Designing a minibinder for a Rhizophagus TLDc domain-containing protein

The target is a TLDc domain-containing protein from Rhizophagus, with this sequence: MNSSDASFTSIFSKIIYNDKDISSFKLLLRGTRDGFKPRKFHEICDDQSHTVTIIKVRDRNEILGGYNPIAWKSDDDYSYTKGSFIFSFKDNNNIENHILSRSISRFSTIHNRSSSCLEFGLSDLTLLDGRGHCKKYDYEKPIRETADYFLVEEYEVFQIV

The starting design is a 63-residue minibinder: QISESDKEKFVKFFAEVFKLLIEGDDEEKKKKAREIIEEFKKEFGNNSRFSGFLKFFQDLLEN

A model of the two together, with the target as the first chain:
Amino acid sequence: MNSSDASFTSIFSKIIYNDKDISSFKLLLRGTRDGFKPRKFHEICDDQSHTVTIIKVRDRNEILGGYNPIAWKSDDDYSYTKGSFIFSFKDNNNIENHILSRSISRFSTIHNRSSSCLEFGLSDLTLLDGRGHCKKYDYEKPIRETADYFLVEEYEVFQIV
Amino acid sequence: QISESDKEKFVKFFAEVFKLLIEGDDEEKKKKAREIIEEFKKEFGNNSRFSGFLKFFQDLLEN
């Protein structure tokens, strides 16, 4: 049975939303609640630091994500942090394909383009309006096997407080 | 399938370890994270749905 109905993103939202005792993860944005448009991401997330993003890829048992310790912006420029990383989890039987990818760039690890929701690096993890793509550039390894666009079933942004 | 109780345990585990490991290179926080990871592994280490997350945190801890 495919576990898409019990996705990691859904589990996170349920517990944090309904249980104040798990206070370290504050839900800022949920795509199906707030919409998938870049303007909504920036209205909610700009100036928020220490955020983790969890993305459910449509029609795949695949979770993508990233941690950004510094503030998101809409200045159409790059920001630098040593502490950002991106990751993926795939629940494909007996596959050790969970990936952690840390930044290797000395200049640009977060891209604050106002026409995108969020971007890690130049292209390493990019979310647009309801879709995204991943291509290795500023992070040490690719987190998907292909640079093809994927559709977003759900994404959530939490602030770690 | 994963029970609702097990999902709750996993999310609390994920949030606690994640926060410890991003708060800096403090050896005391790393030690606490290792303890939490080992406790979760004893209860859930044979469950394939969690094994990738355990390896993810082990990688995050050691980098």

All structures and binding effects here are computed predictions, not experimental observations.

In the starting design, our first parent sequence, binder V11 rests against target I11, F12 and I15, and binder N63 against target R102. Is V11S/N63G likely to gain or lose affinity? It is predicted to lose a great deal. Both new residues only graze their partners. Serine probably suits the hydrophobic patch poorly, though the two substitutions cannot be separated here.

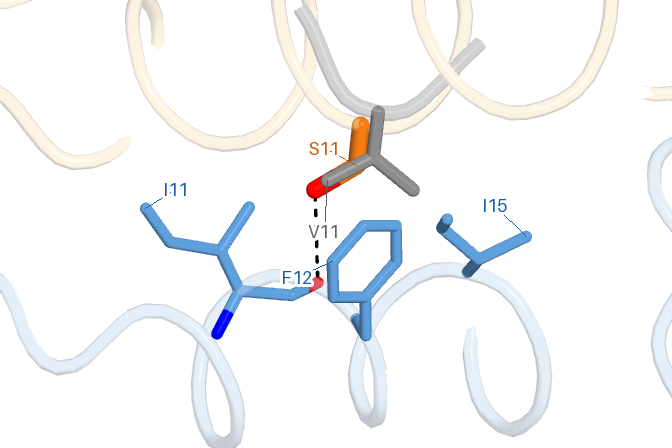
V11S is shown with target I11, F12 and I15, with the old side chain gray, the new one orange and target residues blue. The close-ups each come from a single predicted structure, whose polar contacts are dashed; the text counts only contacts that most of the models share.

Binder E23 lies in a loop, with no lasting target contact. Is E23V an upgrade over the parent sequence? No, it is a large predicted downgrade. Valine makes no lasting contact either, and binder E8 loses touch with target I15. The contacts do not explain so large an effect.

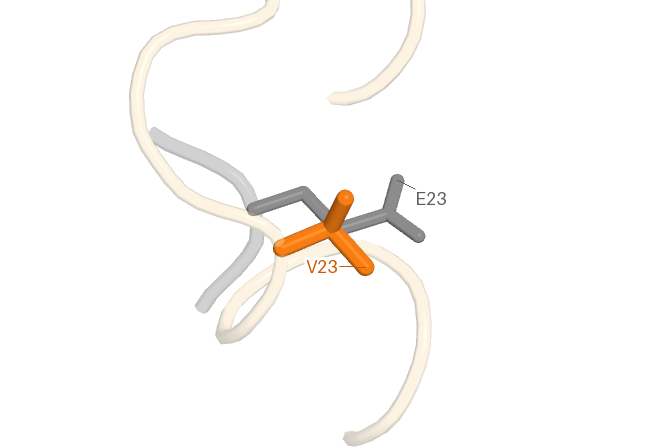
E23V is shown, with no target residue near enough to draw.

Binder Q1 stays clear of the target, while F14, in the first helix, lies against target F8 and F12. Is binding diminished in Q1S/F14A? Yes, sharply, in the prediction. Alanine only brushes target F12, and binder F18 loses target Y67. The missing aromatic ring is the likelier cause, although Q1S is not tested alone.

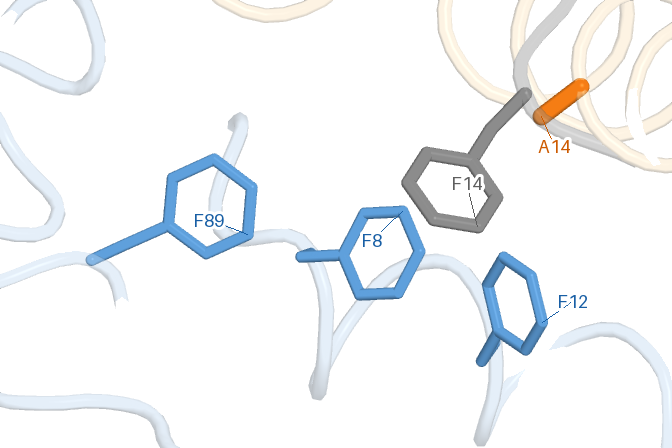
F14A is shown with target F8, F12 and F89.

Binder L60, in the third helix, touches target F85 and L100 and makes a backbone hydrogen bond with target R102. Does L60M compromise binding? No, it is predicted to roughly match the parent sequence, which is retained. Methionine preserves these contacts, presumably because its flexible hydrophobic chain can fill the same space.

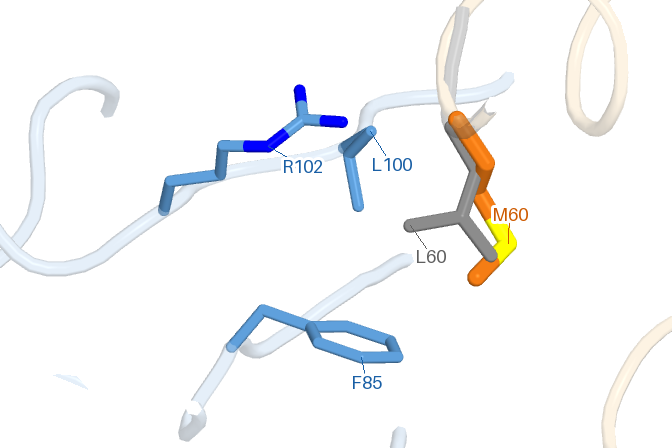
L60M is shown with target F85, L100 and R102.

Binder F10 touches target F8, and binder F53 touches target F8 and F89. Would F10A/F53H bind better or worse? Far worse, by prediction. Alanine loses contact, while histidine stays against target F8 and hydrogen-bonds to its backbone but gives up F89. One polar bond seems poor compensation for lost aromatic packing, though either substitution could be responsible.

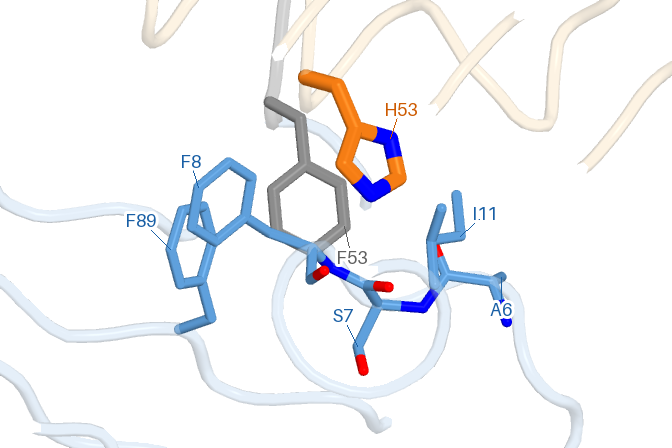
F53H is shown with target A6, S7, F8, I11 and F89.

Binder D59 only skims target L100 and R102, and binder N63 leans on R102. Is D59E/N63G likely to gain or lose affinity? It is predicted to gain, and becomes the parent sequence. E59 forms a salt bridge with target K141, a hydrogen bond with H98 and a backbone hydrogen bond with R102, and also lies against L100. G63 hardly reaches R102. Glutamate's extra carbon plausibly brings its charge within range of these partners, but neither substitution is tested alone.

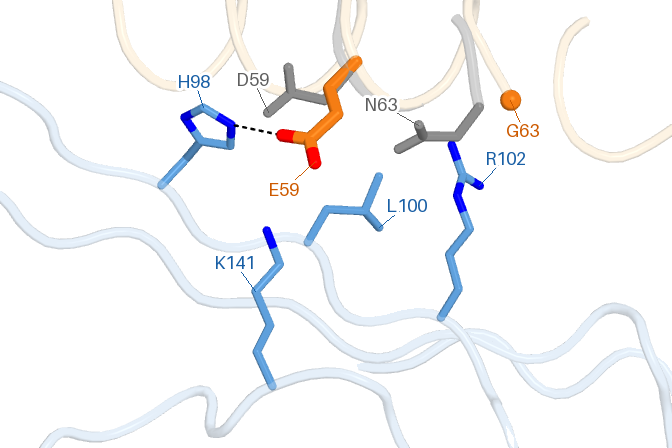
D59E and N63G are shown with target H98, L100, R102 and K141.

Binder F56 nestles against target F87, F89, H98 and L100. Is F56M an upgrade? No, the computed result is a steep downgrade. Methionine keeps all but H98, and binder K55 picks up target H98 and a salt bridge with E96. Even so, a flexible chain apparently cannot replace a broad, flat ring among these aromatic residues.

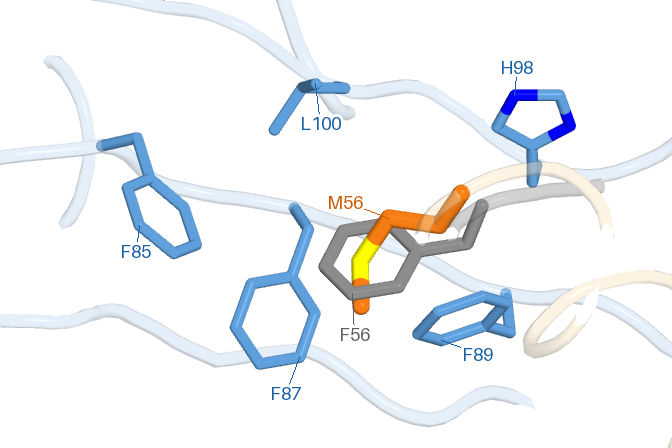
F56M is shown with target F85, F87, F89, H98 and L100.

Binder K12 forms a salt bridge with target D21 and touches target I22. Is binding diminished in K12R? No, predicted binding is about the same, and the parent sequence stays. Arginine still touches target I22 and pairs with target D19 instead, exchanging one salt bridge for another.

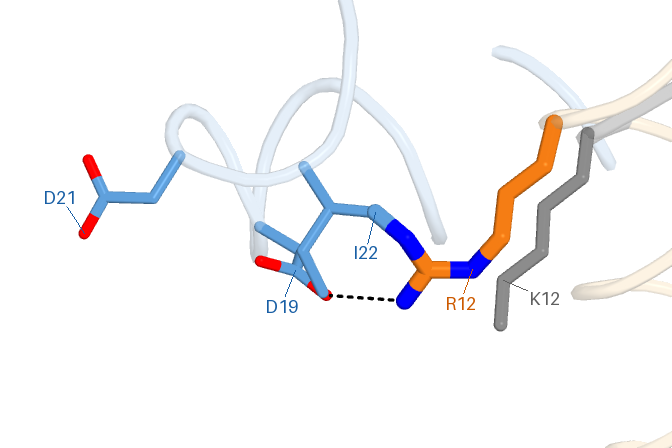
K12R is shown with target D19, D21 and I22.

In the parent sequence, binder F14 rests on target F12. Does F14G compromise binding? Yes, severely, according to the prediction. Glycine makes no lasting contact and the binder shifts, separating its F18 from target Y67 and its R49 from target D91. Together with the earlier alanine variant, this suggests that the ring helps seat the first helix. Glycine may also destabilize that helix.

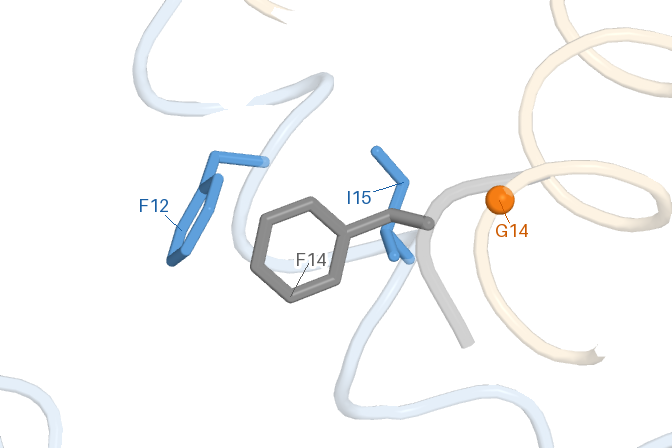
F14G is shown with target F12 and I15.

Binder K55 just brushes target H98. Would K55F bind better or worse? Worse, by prediction. Phenylalanine finds no steady partner, and a new salt bridge between binder E4 and target K14 does not rescue the variant. A hydrophobic ring probably offers little where it cannot be buried.

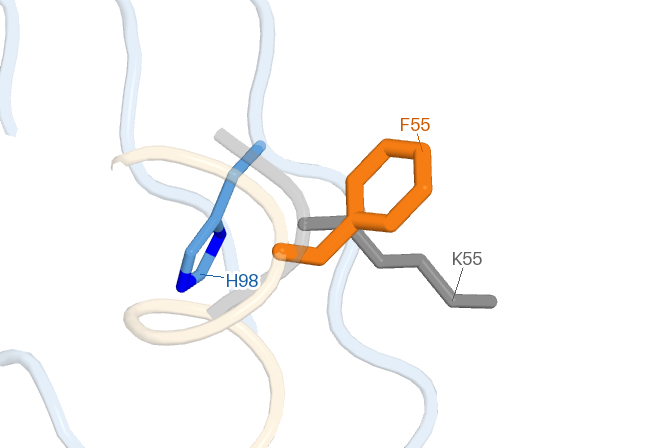
K55F is shown with target H98.

Binder E8 touches target I15, and binder F56 sits among target F87, F89, H98 and L100. Is E8L/F56Q likely to gain or lose affinity? It is predicted to lose heavily, and no reliable binding arrangement emerges, so new contacts cannot be read. Losing the ring at position 56 would fit the methionine result, but E8L may contribute too.

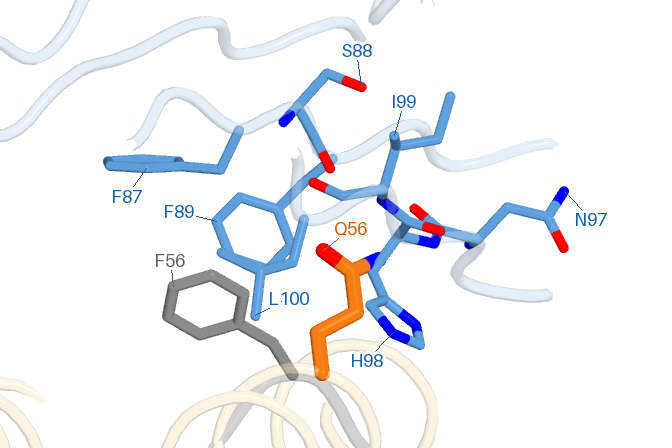
F56Q, overlaid on the parent sequence's pose, is shown with target F87, S88, F89, N97, H98, I99 and L100.

Binder A15 sits against target F25. Is A15Y an upgrade? No, it is a major predicted downgrade. Tyrosine reaches target F12, I15 and I22 as well as F25, but binder F18 loses target F25 and Y67 while gaining F87. The bulky ring seems to push its neighbor out of place, so touching more of the target need not mean fitting it better.

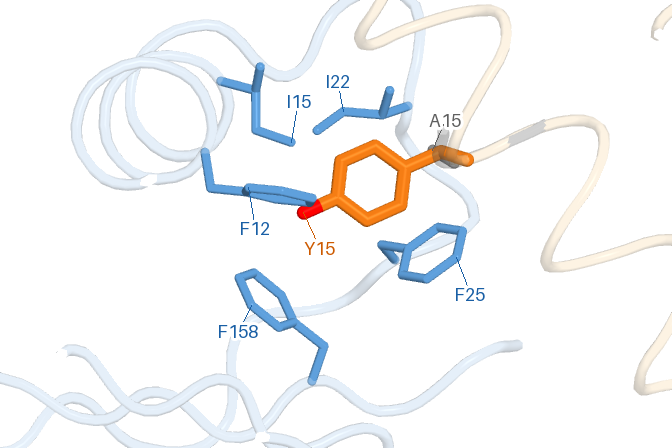
A15Y is shown with target F12, I15, I22, F25 and F158.

Binder V11 contacts target I11, F12 and I15, and binder R49 forms a salt bridge with target D91. Is binding diminished in V11S/R49Q? Yes, it is predicted to weaken. Serine retains only I15, while glutamine trades the salt bridge for contact with target A6 and a hydrogen bond to its backbone. Both variants containing V11S fare poorly, which hints at a need for hydrophobicity there without isolating it.

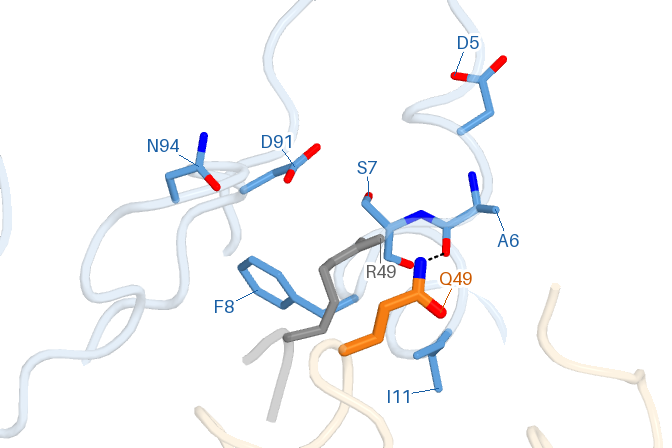
R49Q is shown with target D5, A6, S7, F8, I11, D91 and N94.

Binder F10 now only grazes target F12, and binder S48 is at the fringe of target N94 and E96. Does F10S/S48L compromise binding? Yes, the modelled loss is large. S10 has no steady contact, and L48 merely skims target I95. Such faint contacts explain little, though F10 might also support the binder's own fold.

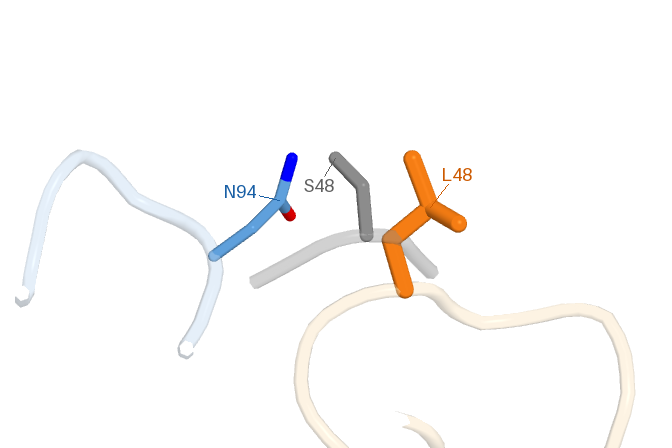
S48L is shown with target N94.

Binder L60 lies against target F85 and L100. Would L60I bind better or worse? Far worse, by prediction, with no dependable placement on the target. Since methionine is tolerated, shape is the likely issue: isoleucine branches next to the backbone, which may suit both the helix and this surface less well.

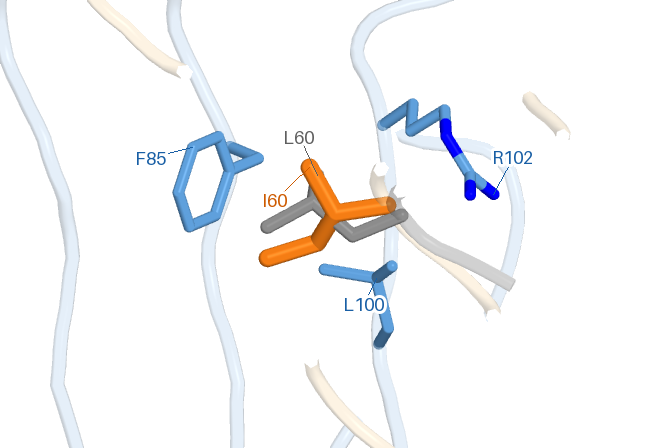
L60I is shown with target F85, L100 and R102.

Binder K12 pairs with target D21 and touches target I22. Is K12D likely to gain or lose affinity? Neither; predicted affinity roughly holds, and the parent sequence is kept. Aspartate makes no lasting target contact. With lysine, arginine and aspartate all comparable, the salt bridge appears dispensable, perhaps because water competes for it.

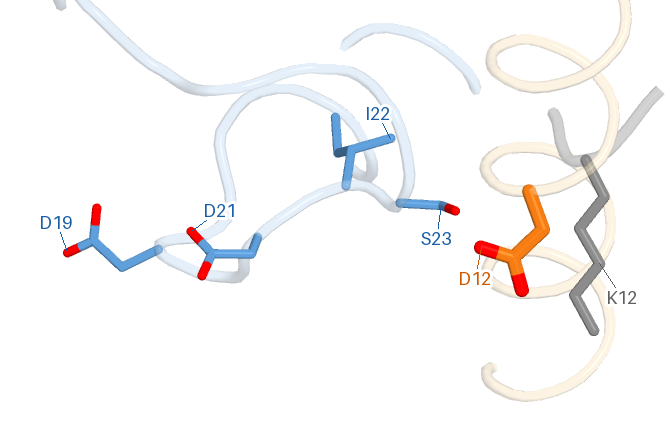
K12D is shown with target D19, D21, I22 and S23.

Binder I22, in the first helix, touches target Y67, F85 and I160. Is I22V an upgrade? Yes, it is a predicted upgrade and becomes the parent sequence. Valine keeps Y67 and F85 but lets go of I160. Binder A15 gains a backbone hydrogen bond with target S24, binder K19 also meets S24, and binder F18 reaches target F87, while binder K7 and K12 lose contacts. The smaller side chain may let the helix settle more snugly.

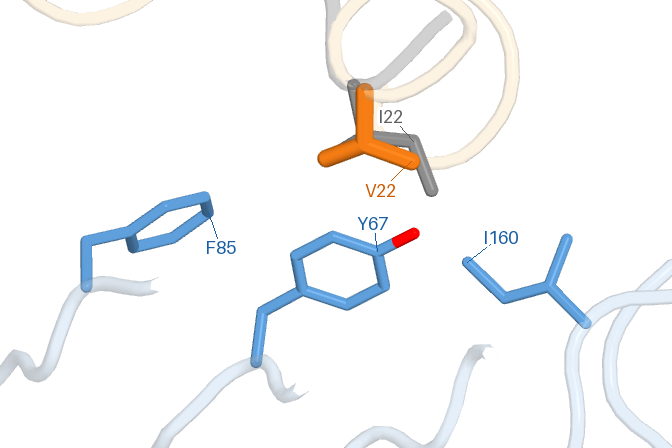
I22V is shown with target Y67, F85 and I160.

The best design overall carries I22V/D59E/N63G. It is predicted to bind far better than the starting design, with a confidently modelled interface.

Its sequence is: QISESDKEKFVKFFAEVFKLLVEGDDEEKKKKAREIIEEFKKEFGNNSRFSGFLKFFQELLEG

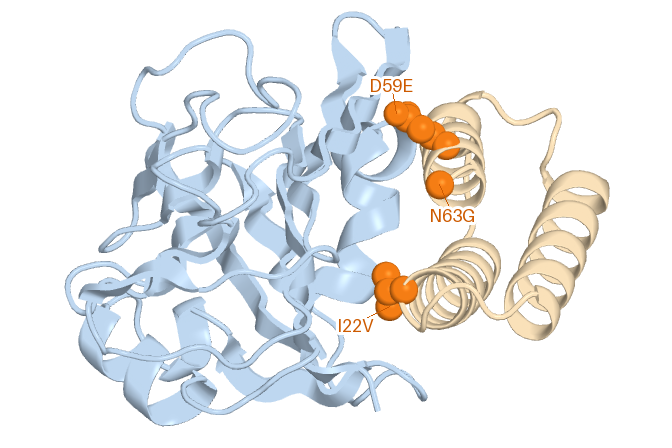
The final complex is shown with the target pale blue, the binder pale orange and side chains that differ from the start as orange spheres.

The predictions favor a binder that covers this target's aromatic, hydrophobic surface with two helices. On the first, they favor phenylalanine at 14 against target F12 and F25, a small residue at 15, valine over isoleucine at 22 and, less certainly, hydrophobic residues at 10 and 11. Binder F18 is never substituted but lies at the heart of the interface, against target F25, V52, Y67, F85, F87 and I160.

On the third helix, they favor phenylalanine at 56 against target F87, F89, H98 and L100, leucine or methionine at 60, and probably phenylalanine at 53. Glutamate at 59, reaching target H98 and K141, is favored in combination with glycine at 63. Charge at binder position 12 seems to matter little. The predictions argue against removing the interface's aromatic rings, adding bulk at 15, placing isoleucine at 60, or putting hydrophobic residues at 23 or 55, where they find no target partner.